# Designing an antibody Fv against UPF0434 protein B1813_09265

Target, UPF0434 protein B1813_09265 from Actinomycetes: MAVTLDPQLLDILACPAPDHAPLTPGTPEDPEADALTCTSCGRVYEVRDGIPVLLLDEAVIADESASSDVPPDAEKSTSDGA

Starting Fv, with its heavy (H:) and light (L:) chains each numbered sequentially: VH: QVQLQESGPGLVKPSETLSLTCTVSGFSVSNYALHWVRQAPGKGLEWLGVINSAGRAYYNTPFTSRLTISVDTSKNQFSLKLSSVTAADTAVYYCARMYYSALDHWGQGTLVTVSS VL: EIVLTQSPDFQSVTPKEKVTITCRASQSVNIYLHWYQQKPDQSPKLLIKHATKSVSGIPSRFSGSGSGTDFTLTINSLEAEDAATYYCQQHFDSPVTFGQGTKLEIK

Predicted starting complex, target first:
Amino acid sequence: MAVTLDPQLLDILACPAPDHAPLTPGTPEDPEADALTCTSCGRVYEVRDGIPVLLLDEAVIADESASSDVPPDAEKSTSDGA
Amino acid sequence: QVQLQESGPGLVKPSETLSLTCTVSGFSVSNYALHWVRQAPGKGLEWLGVINSAGRAYYNTPFTSRLTISVDTSKNQFSLKLSSVTAADTAVYYCARMYYSALDHWGQGTLVTVSS
Amino acid sequence: EIVLTQSPDFQSVTPKEKVTITCRASQSVNIYLHWYQQKPDQSPKLLIKHATKSVSGIPSRFSGSGSGTDFTLTINSLEAEDAATYYCQQHFDSPVTFGQGTKLEIK
Repeated sequence: MAVTLDPQLLDILACPAPDHAPLTPGTPEDPEADALTCTSCGRVYEVRDGIPVLLLDEAVIADESASSDVPPDAEKSTSDGA
Repeated sequence: QVQLQESGPGLVKPSETLSLTCTVSGFSVSNYALHWVRQAPGKGLEWLGVINSAGRAYYNTPFTSRLTISVDTSKNQFSLKLSSVTAADTAVYYCARMYYSALDHWGQGTLVTVSS
Repeated sequence: EIVLTQSPDFQSVTPKEKVTITCRASQSVNIYLHWYQQKPDQSPKLLIKHATKSVSGIPSRFSGSGSGTDFTLTINSLEAEDAATYYCQQHFDSPVTFGQGTKLEIK
């Protein structure tokens, strides 16, 4: 099920991890997942019944963080740059 | 290839403002969280703060009143200003890039000495 | 603030020996624990990420284990070039913190 968050709410939400970076809907593997993914650290937070669960001890790391020392931006995001 | 390079004055007088710039290449400052870390001579690593890809900065608690981290996307640089310095601020200052929670690339570091 | 306590602070070691360095967190940091090597007059270099994950370009003799509060960096057959100070660092919660460091010297 796709995440249906208010766009204005999404703009003010931040990852609770030290970088406090913006969150994007879904996961890298599934943009339609009921989740939010940190654009900096790759932590994934569940959305339960439309409510983001922004708790550090419930987050999981996205699979891409385990696969390479080279940032995906350097190899896979050629059109977007770093 | 990813590179970071600190620059700025190596000598700063007490009570003045320490100002450093990190120039990066091989990536855009707007796409990563970027950190400042320092190390007093003979001591361990101390985290100062971060500026994230949205341009928002967050600081370690002892520095919240004195530290400003900022970014200049047009120059692909980010900067540190530490006001009201004392001898306790003498350290090697590092800039570093974060990728998936780890600091995967570091600058070479620059020594700043606070002395009369 | 999450305190990371390393043990030992200092160890004099013989080449070819197995070396173990520990890092204990004052509260759980899950897997968000990283290890860095700093040789004299050099910048820190990432050795192990997310407690156990290898880093490209790092010799396979370096490995990490643990999760939660107790973490270990292991050097399976020490080489002379491994004389350095080793730091653990957590990125679980703000502020980012480092351990106090473990200095390894060659006997």

Every outcome here was computed from predicted structures, so neither the contacts nor the comparisons were measured.

## 1. L:H91N

L:H91, in CDR-L3, lay against target P18 and hydrogen-bonded to target D19 and R43. With asparagine in its place, the variant scored below the starting design, the first incumbent. Asparagine kept the P18 contact and a backbone hydrogen bond to R43 but made neither side-chain bond, which probably explained the drop.

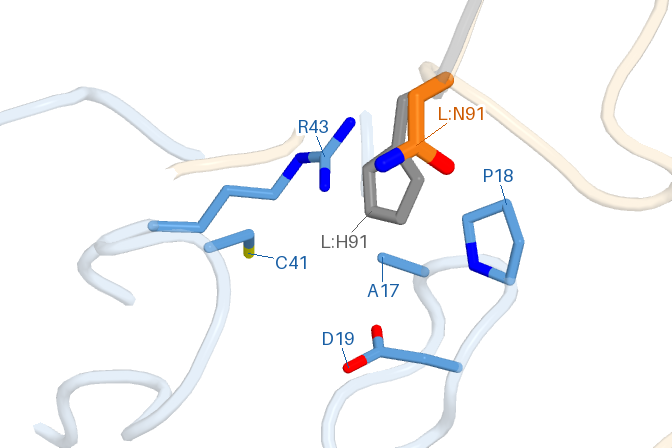
L:H91N is shown with the old side chain in gray, the new one in orange, and target P18, D19 and R43 in blue. Only one of the repeated predictions is pictured each time, with dashes for its possible hydrogen bonds; the discussion ignores those that don't recur across predictions.

## 2. L:Y32H

Histidine replaced L:Y32, a CDR-L1 residue resting on target R43 and I61. This variant scored below the incumbent. Histidine kept both contacts and added a hydrogen bond to R43, but the Fv shifted, breaking backbone bonds from H:Y100 to target S40 and from L:F92 to R43. Those losses may have outweighed the new bond.

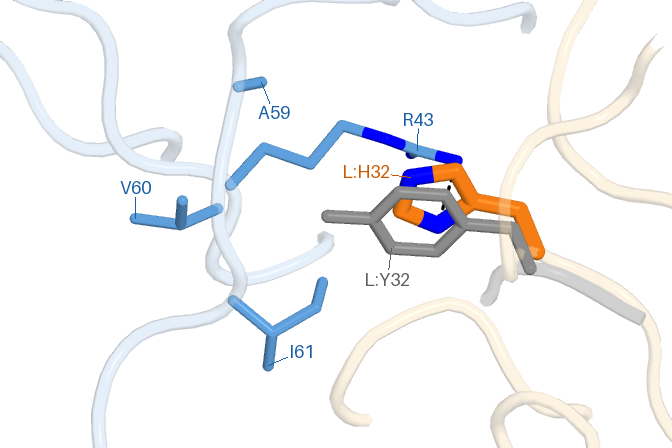
L:Y32H is shown beside target R43 and I61.

## 3. H:S101G

H:S101 in CDR-H3 only grazed target C41 and R43. Glycine there scored above the incumbent and was carried forward. It made faint contact with target S40 and C41, and the Fv shifted. No new bond explained the gain, though glycine may have let the loop settle more comfortably.

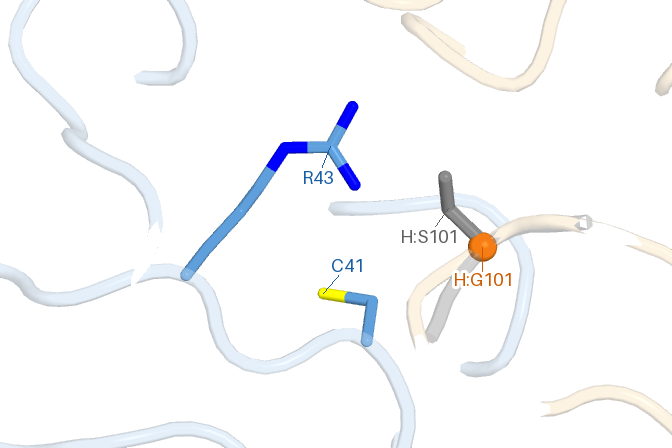
H:S101G is shown near target C41 and R43.

## 4. L:H91D

L:H91, still bonded to target D19 and R43, became aspartate. The variant scored level with the incumbent and was not kept. Aspartate formed a salt bridge with R43, but the position lost its contact with target P18, and D19 lost its hydrogen bonds from both this residue and H:H35. Gains and losses plausibly cancelled.

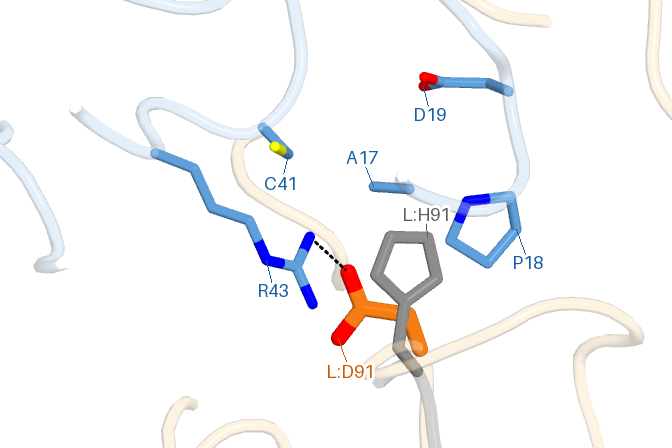
L:H91D is shown with target P18, D19 and R43.

## 5. H:N31D, H:S53N and L:H91D

The same histidine-to-aspartate mutation was combined with two others. H:N31 in CDR-H1 had contacted target P71, while H:S53 in CDR-H2 had brushed target P22 and T39. Together they scored above the incumbent, and all three were kept.

H:D31 had no lasting contact, H:N53 hydrogen-bonded to T39, and L:D91 again paired with target R43. The Fv shifted, and H:N52 and H:Y58 closed against target D19. Since L:H91D alone had made no difference, the gain presumably needed at least one heavy-chain mutation.

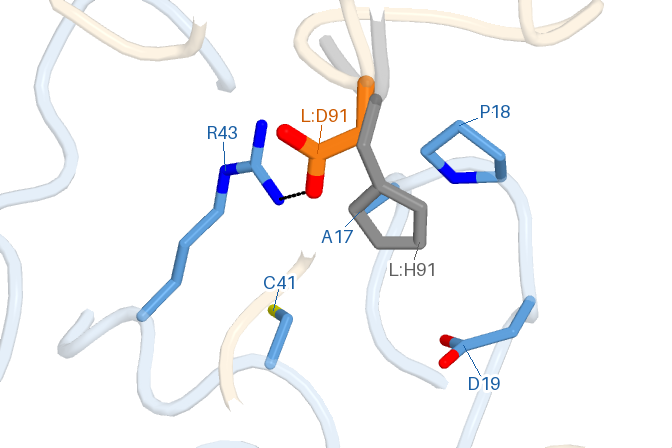
L:H91D is shown in the combined variant with target P18, D19 and R43.

## 6. H:F27Y, H:Y99F and L:V96I

Before these conservative mutations, H:F27 in CDR-H1 had no stable contact, H:Y99 in CDR-H3 skimmed target S40 and E64, and L:V96 in CDR-L3 met target P18. The variant scored about even with the incumbent and was set aside. H:Y27 remained unengaged, L:I96 still met P18, and H:F99 lay against target E64, D69 and V70. That extra contact with the acidic tail apparently added little.

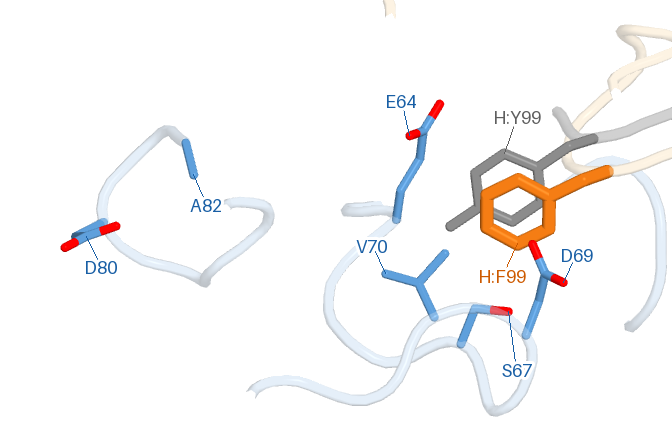
H:Y99F is shown with target E64, D69 and V70.

## 7. H:A33R, H:N53G and H:Y100E

H:A33 in CDR-H1 touched target D19, and H:N53 bonded to target T39. H:Y100 in CDR-H3 spread across target C41, G42, I61, A62 and E64, bonding to target S67 and, through its backbone, to S40. Mutating all three gave a variant that scored far below the incumbent.

H:R33 gained a salt bridge with D19, but H:V50 and H:N52 lost their hold on that residue. H:G53 made no steady contact, and H:E100 only bonded to S40. Trading a broad aromatic ring for a carboxylate near acidic E64 was a plausible cause, as was crowding at D19, but the effects could not be separated.

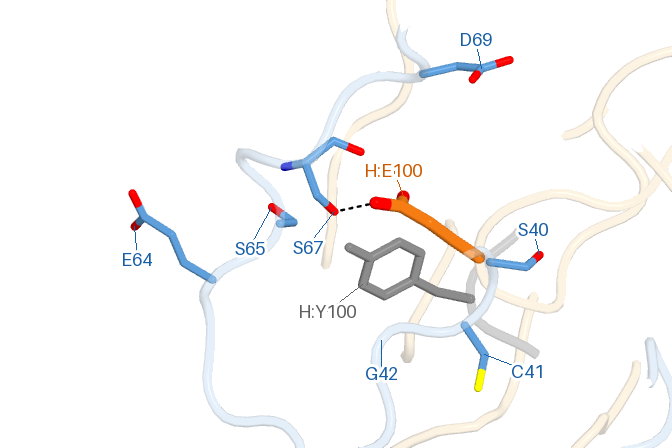
H:Y100E is shown with target S40, C41, G42, E64 and S67.

## 8. L:S94E

L:S94 in CDR-L3 sat against target P18. Glutamate there scored on a par with the incumbent and was not adopted. It retained P18 and hydrogen-bonded to target H20, while H:Y100 lost contact with target A62. The new bond may have offered little over hydrogen bonding to water.

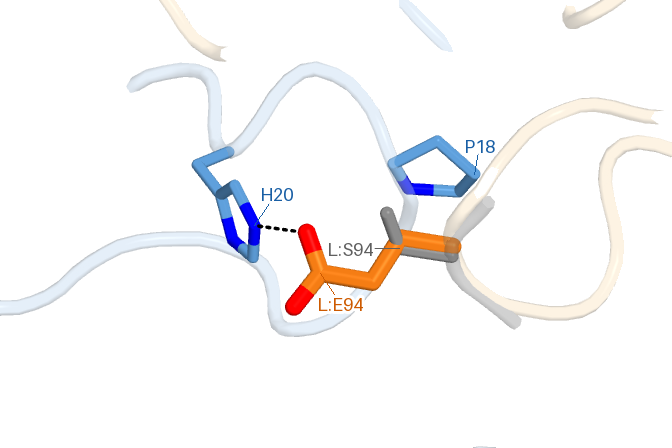
L:S94E is shown beside target P18 and H20.

## 9. H:S28K

Lysine replaced H:S28, a CDR-H1 residue with no persistent target contact. The result was a tie, and the incumbent stayed. Lysine found no partner either, so its charge was probably too remote from the target's acidic residues to matter.

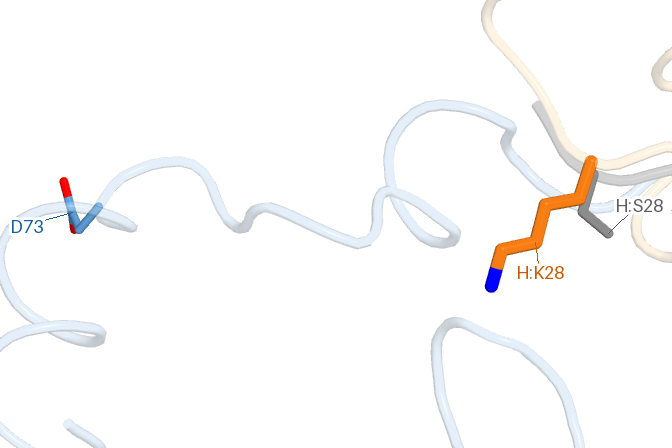
H:S28K is shown with target D73.

## 10. L:S94T

L:S94, the serine against target P18, next became threonine. This variant scored level with the incumbent, which was retained. Threonine kept the P18 contact, while H:Y99 picked up target P72 and H:Y100 released target A62. The site seemed to have room for an extra methyl group without rewarding it.

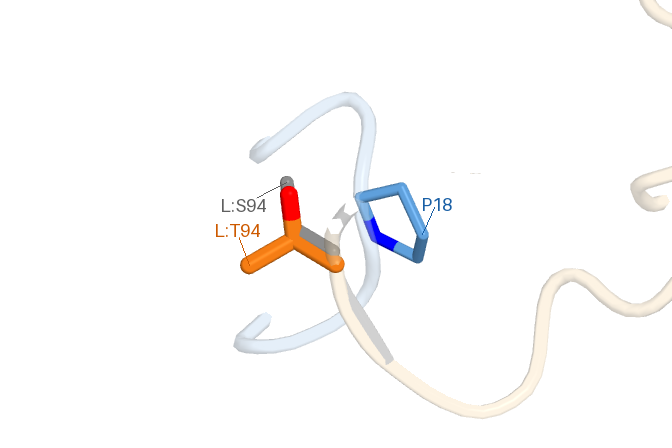
L:S94T is shown beside target P18.

## 11. L:S94R

The same serine beside target P18 was then mutated to arginine, and the variant scored far below the incumbent. Arginine touched P18 and both contacted and hydrogen-bonded to target H20. Meanwhile, H:Y58 lost target D19 and H:Y100 lost target A62.

Glutamate and threonine had also cost the A62 contact without penalty, and glutamate had made an H20 bond too. Arginine's greater bulk or its positive charge was therefore the likelier problem.

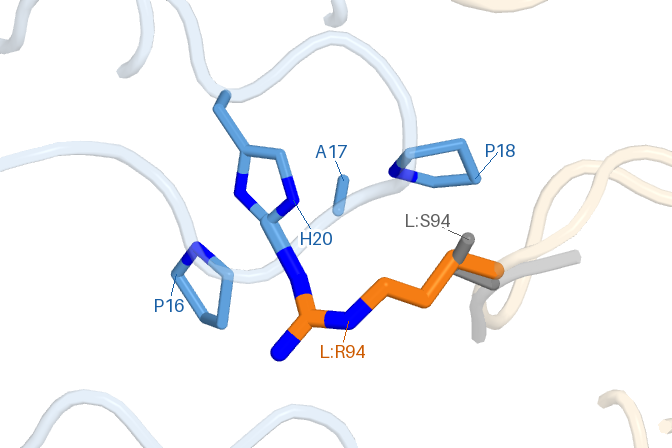
L:S94R is shown with target P16, A17, P18 and H20.

## 12. H:Y32A

H:Y32 in CDR-H1 made only glancing contact with target P71. Trimmed to alanine, it gave a variant that scored below the incumbent. Alanine had no steady contact, the Fv shifted, and H:Y100 lost target A62. The tyrosine may have mattered mainly as a support for the neighboring antibody loops.

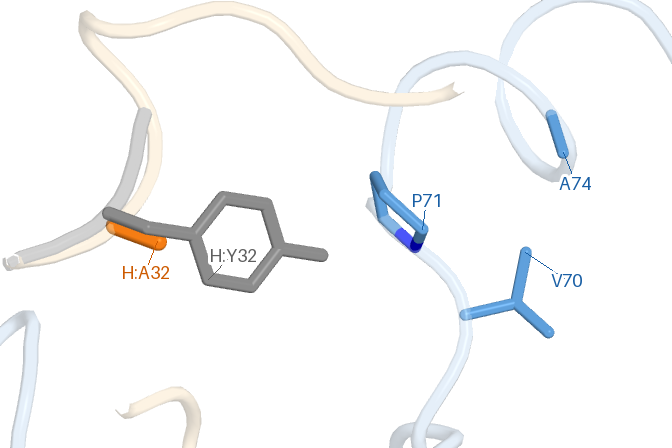
H:Y32A is shown with target V70, P71 and A74.

## 13. H:M98E

Glutamate replaced H:M98, a CDR-H3 residue that just reached target D19. The variant scored above the incumbent and took its place. H:E98 hydrogen-bonded to target S40 and lay against D19, bringing two negative charges close together. H:N52 and H:Y58 lost their packing against D19, and H:Y100 lost target C41. The S40 bond may have outweighed these costs, a reminder that charge alone is an unreliable guide.

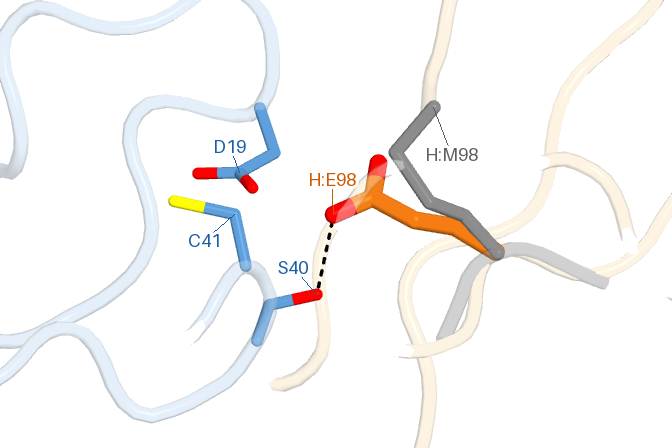
H:M98E is shown with target D19, S40 and C41.

## 14. H:Y58F, L:S94G and L:V96Y

H:Y58 in CDR-H2 rested on target H20, while L:S94 and L:V96 both contacted target P18. The triple variant scored below the incumbent. H:F58 touched target D19 and H20, L:G94 hardly reached P18, and L:Y96 stayed against it. H:E98 lost its D19 contact and its bond to target S40, which may have caused the drop, though no single mutation could be blamed.

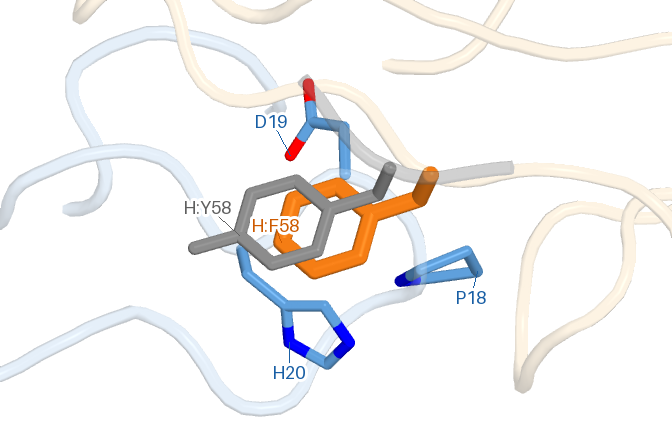
H:Y58F is shown with target P18, D19 and H20.

## 15. L:F92W

L:F92 in CDR-L3 lay against L56 and D57 in a target helix, and its backbone bonded to target R43. Tryptophan at this position scored far below the incumbent. It kept the same partners, so the contacts did not explain the fall. The Fv did shift, perhaps because the larger ring fitted poorly against the helix.

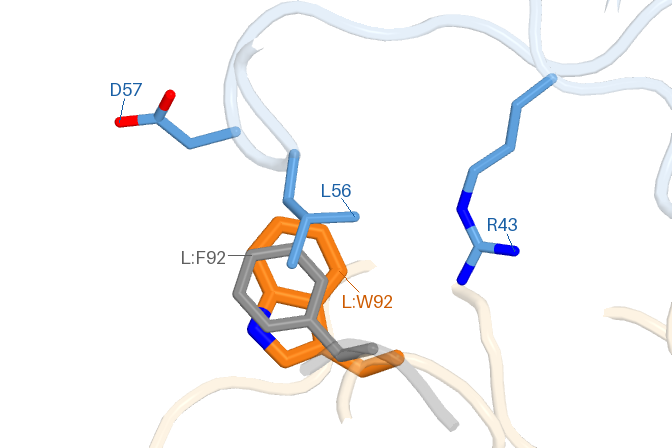
L:F92W is shown with target R43, L56 and D57.

## 16. H:N53S

H:N53, which hydrogen-bonded to target T39, was returned to serine. The variant scored about the same as the incumbent, so asparagine stayed. Serine only brushed target P22 and T39, suggesting that the bond was dispensable in this background.

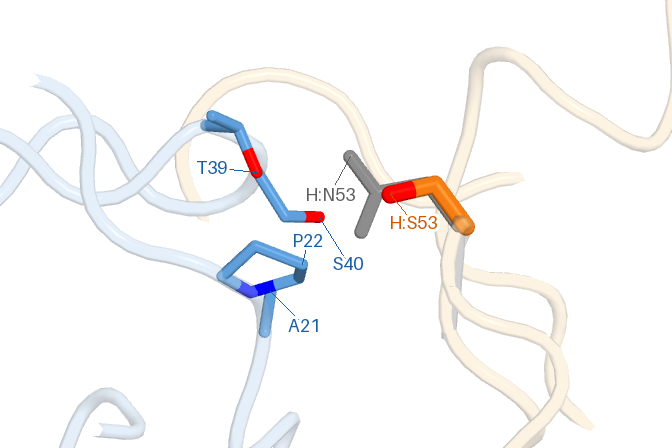
H:N53S is shown with target A21, P22, T39 and S40.

## The best design and what the predictions favored

Variant 13 was the best overall and scored far above the starting design. It carried H:N31D, H:S53N, H:M98E, H:S101G and L:H91D.

Final Fv: VH: QVQLQESGPGLVKPSETLSLTCTVSGFSVSDYALHWVRQAPGKGLEWLGVINNAGRAYYNTPFTSRLTISVDTSKNQFSLKLSSVTAADTAVYYCAREYYGALDHWGQGTLVTVSS VL: EIVLTQSPDFQSVTPKEKVTITCRASQSVNIYLHWYQQKPDQSPKLLIKHATKSVSGIPSRFSGSGSGTDFTLTINSLEAEDAATYYCQQDFDSPVTFGQGTKLEIK

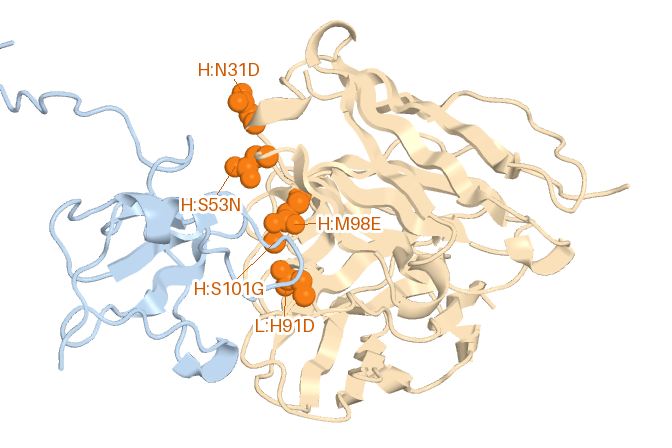
The final complex is shown with the target in pale blue, the Fv in pale orange, and the side chains that differ from the start as orange spheres.

The predicted interface centered on target P18 to P22 and T39 to R43. Along the first stretch, L:S94 and L:V96 met P18, H:V50 met D19, H:Y58 met H20, H:A54 met P22, and H:N52 bonded to the target backbone. Along the second, the predictions favored glutamate at H:98 to reach S40, with glycine nearby at H:101. Target R43 was held by tyrosine at L:32 and a side-chain partner at L:91, where aspartate or histidine served but asparagine fell short.

Aromatic residues extended this core, with H:Y100 against target G42 and E64, and L:F92 against target L56 and D57. Framework L:K49 also paired with E64. The predictions favored keeping phenylalanine at L:92 and tyrosine at H:32, and probably the ring of H:Y100, although it was only changed alongside other residues.

They most strongly disfavored tryptophan at L:92, arginine at L:94 (where serine, threonine and glutamate were all tolerated), and the combination of H:A33R, H:N53G and H:Y100E. Overall, they favored a close fit around the two central stretches, and an added hydrogen bond or salt bridge was often not enough to improve predicted binding.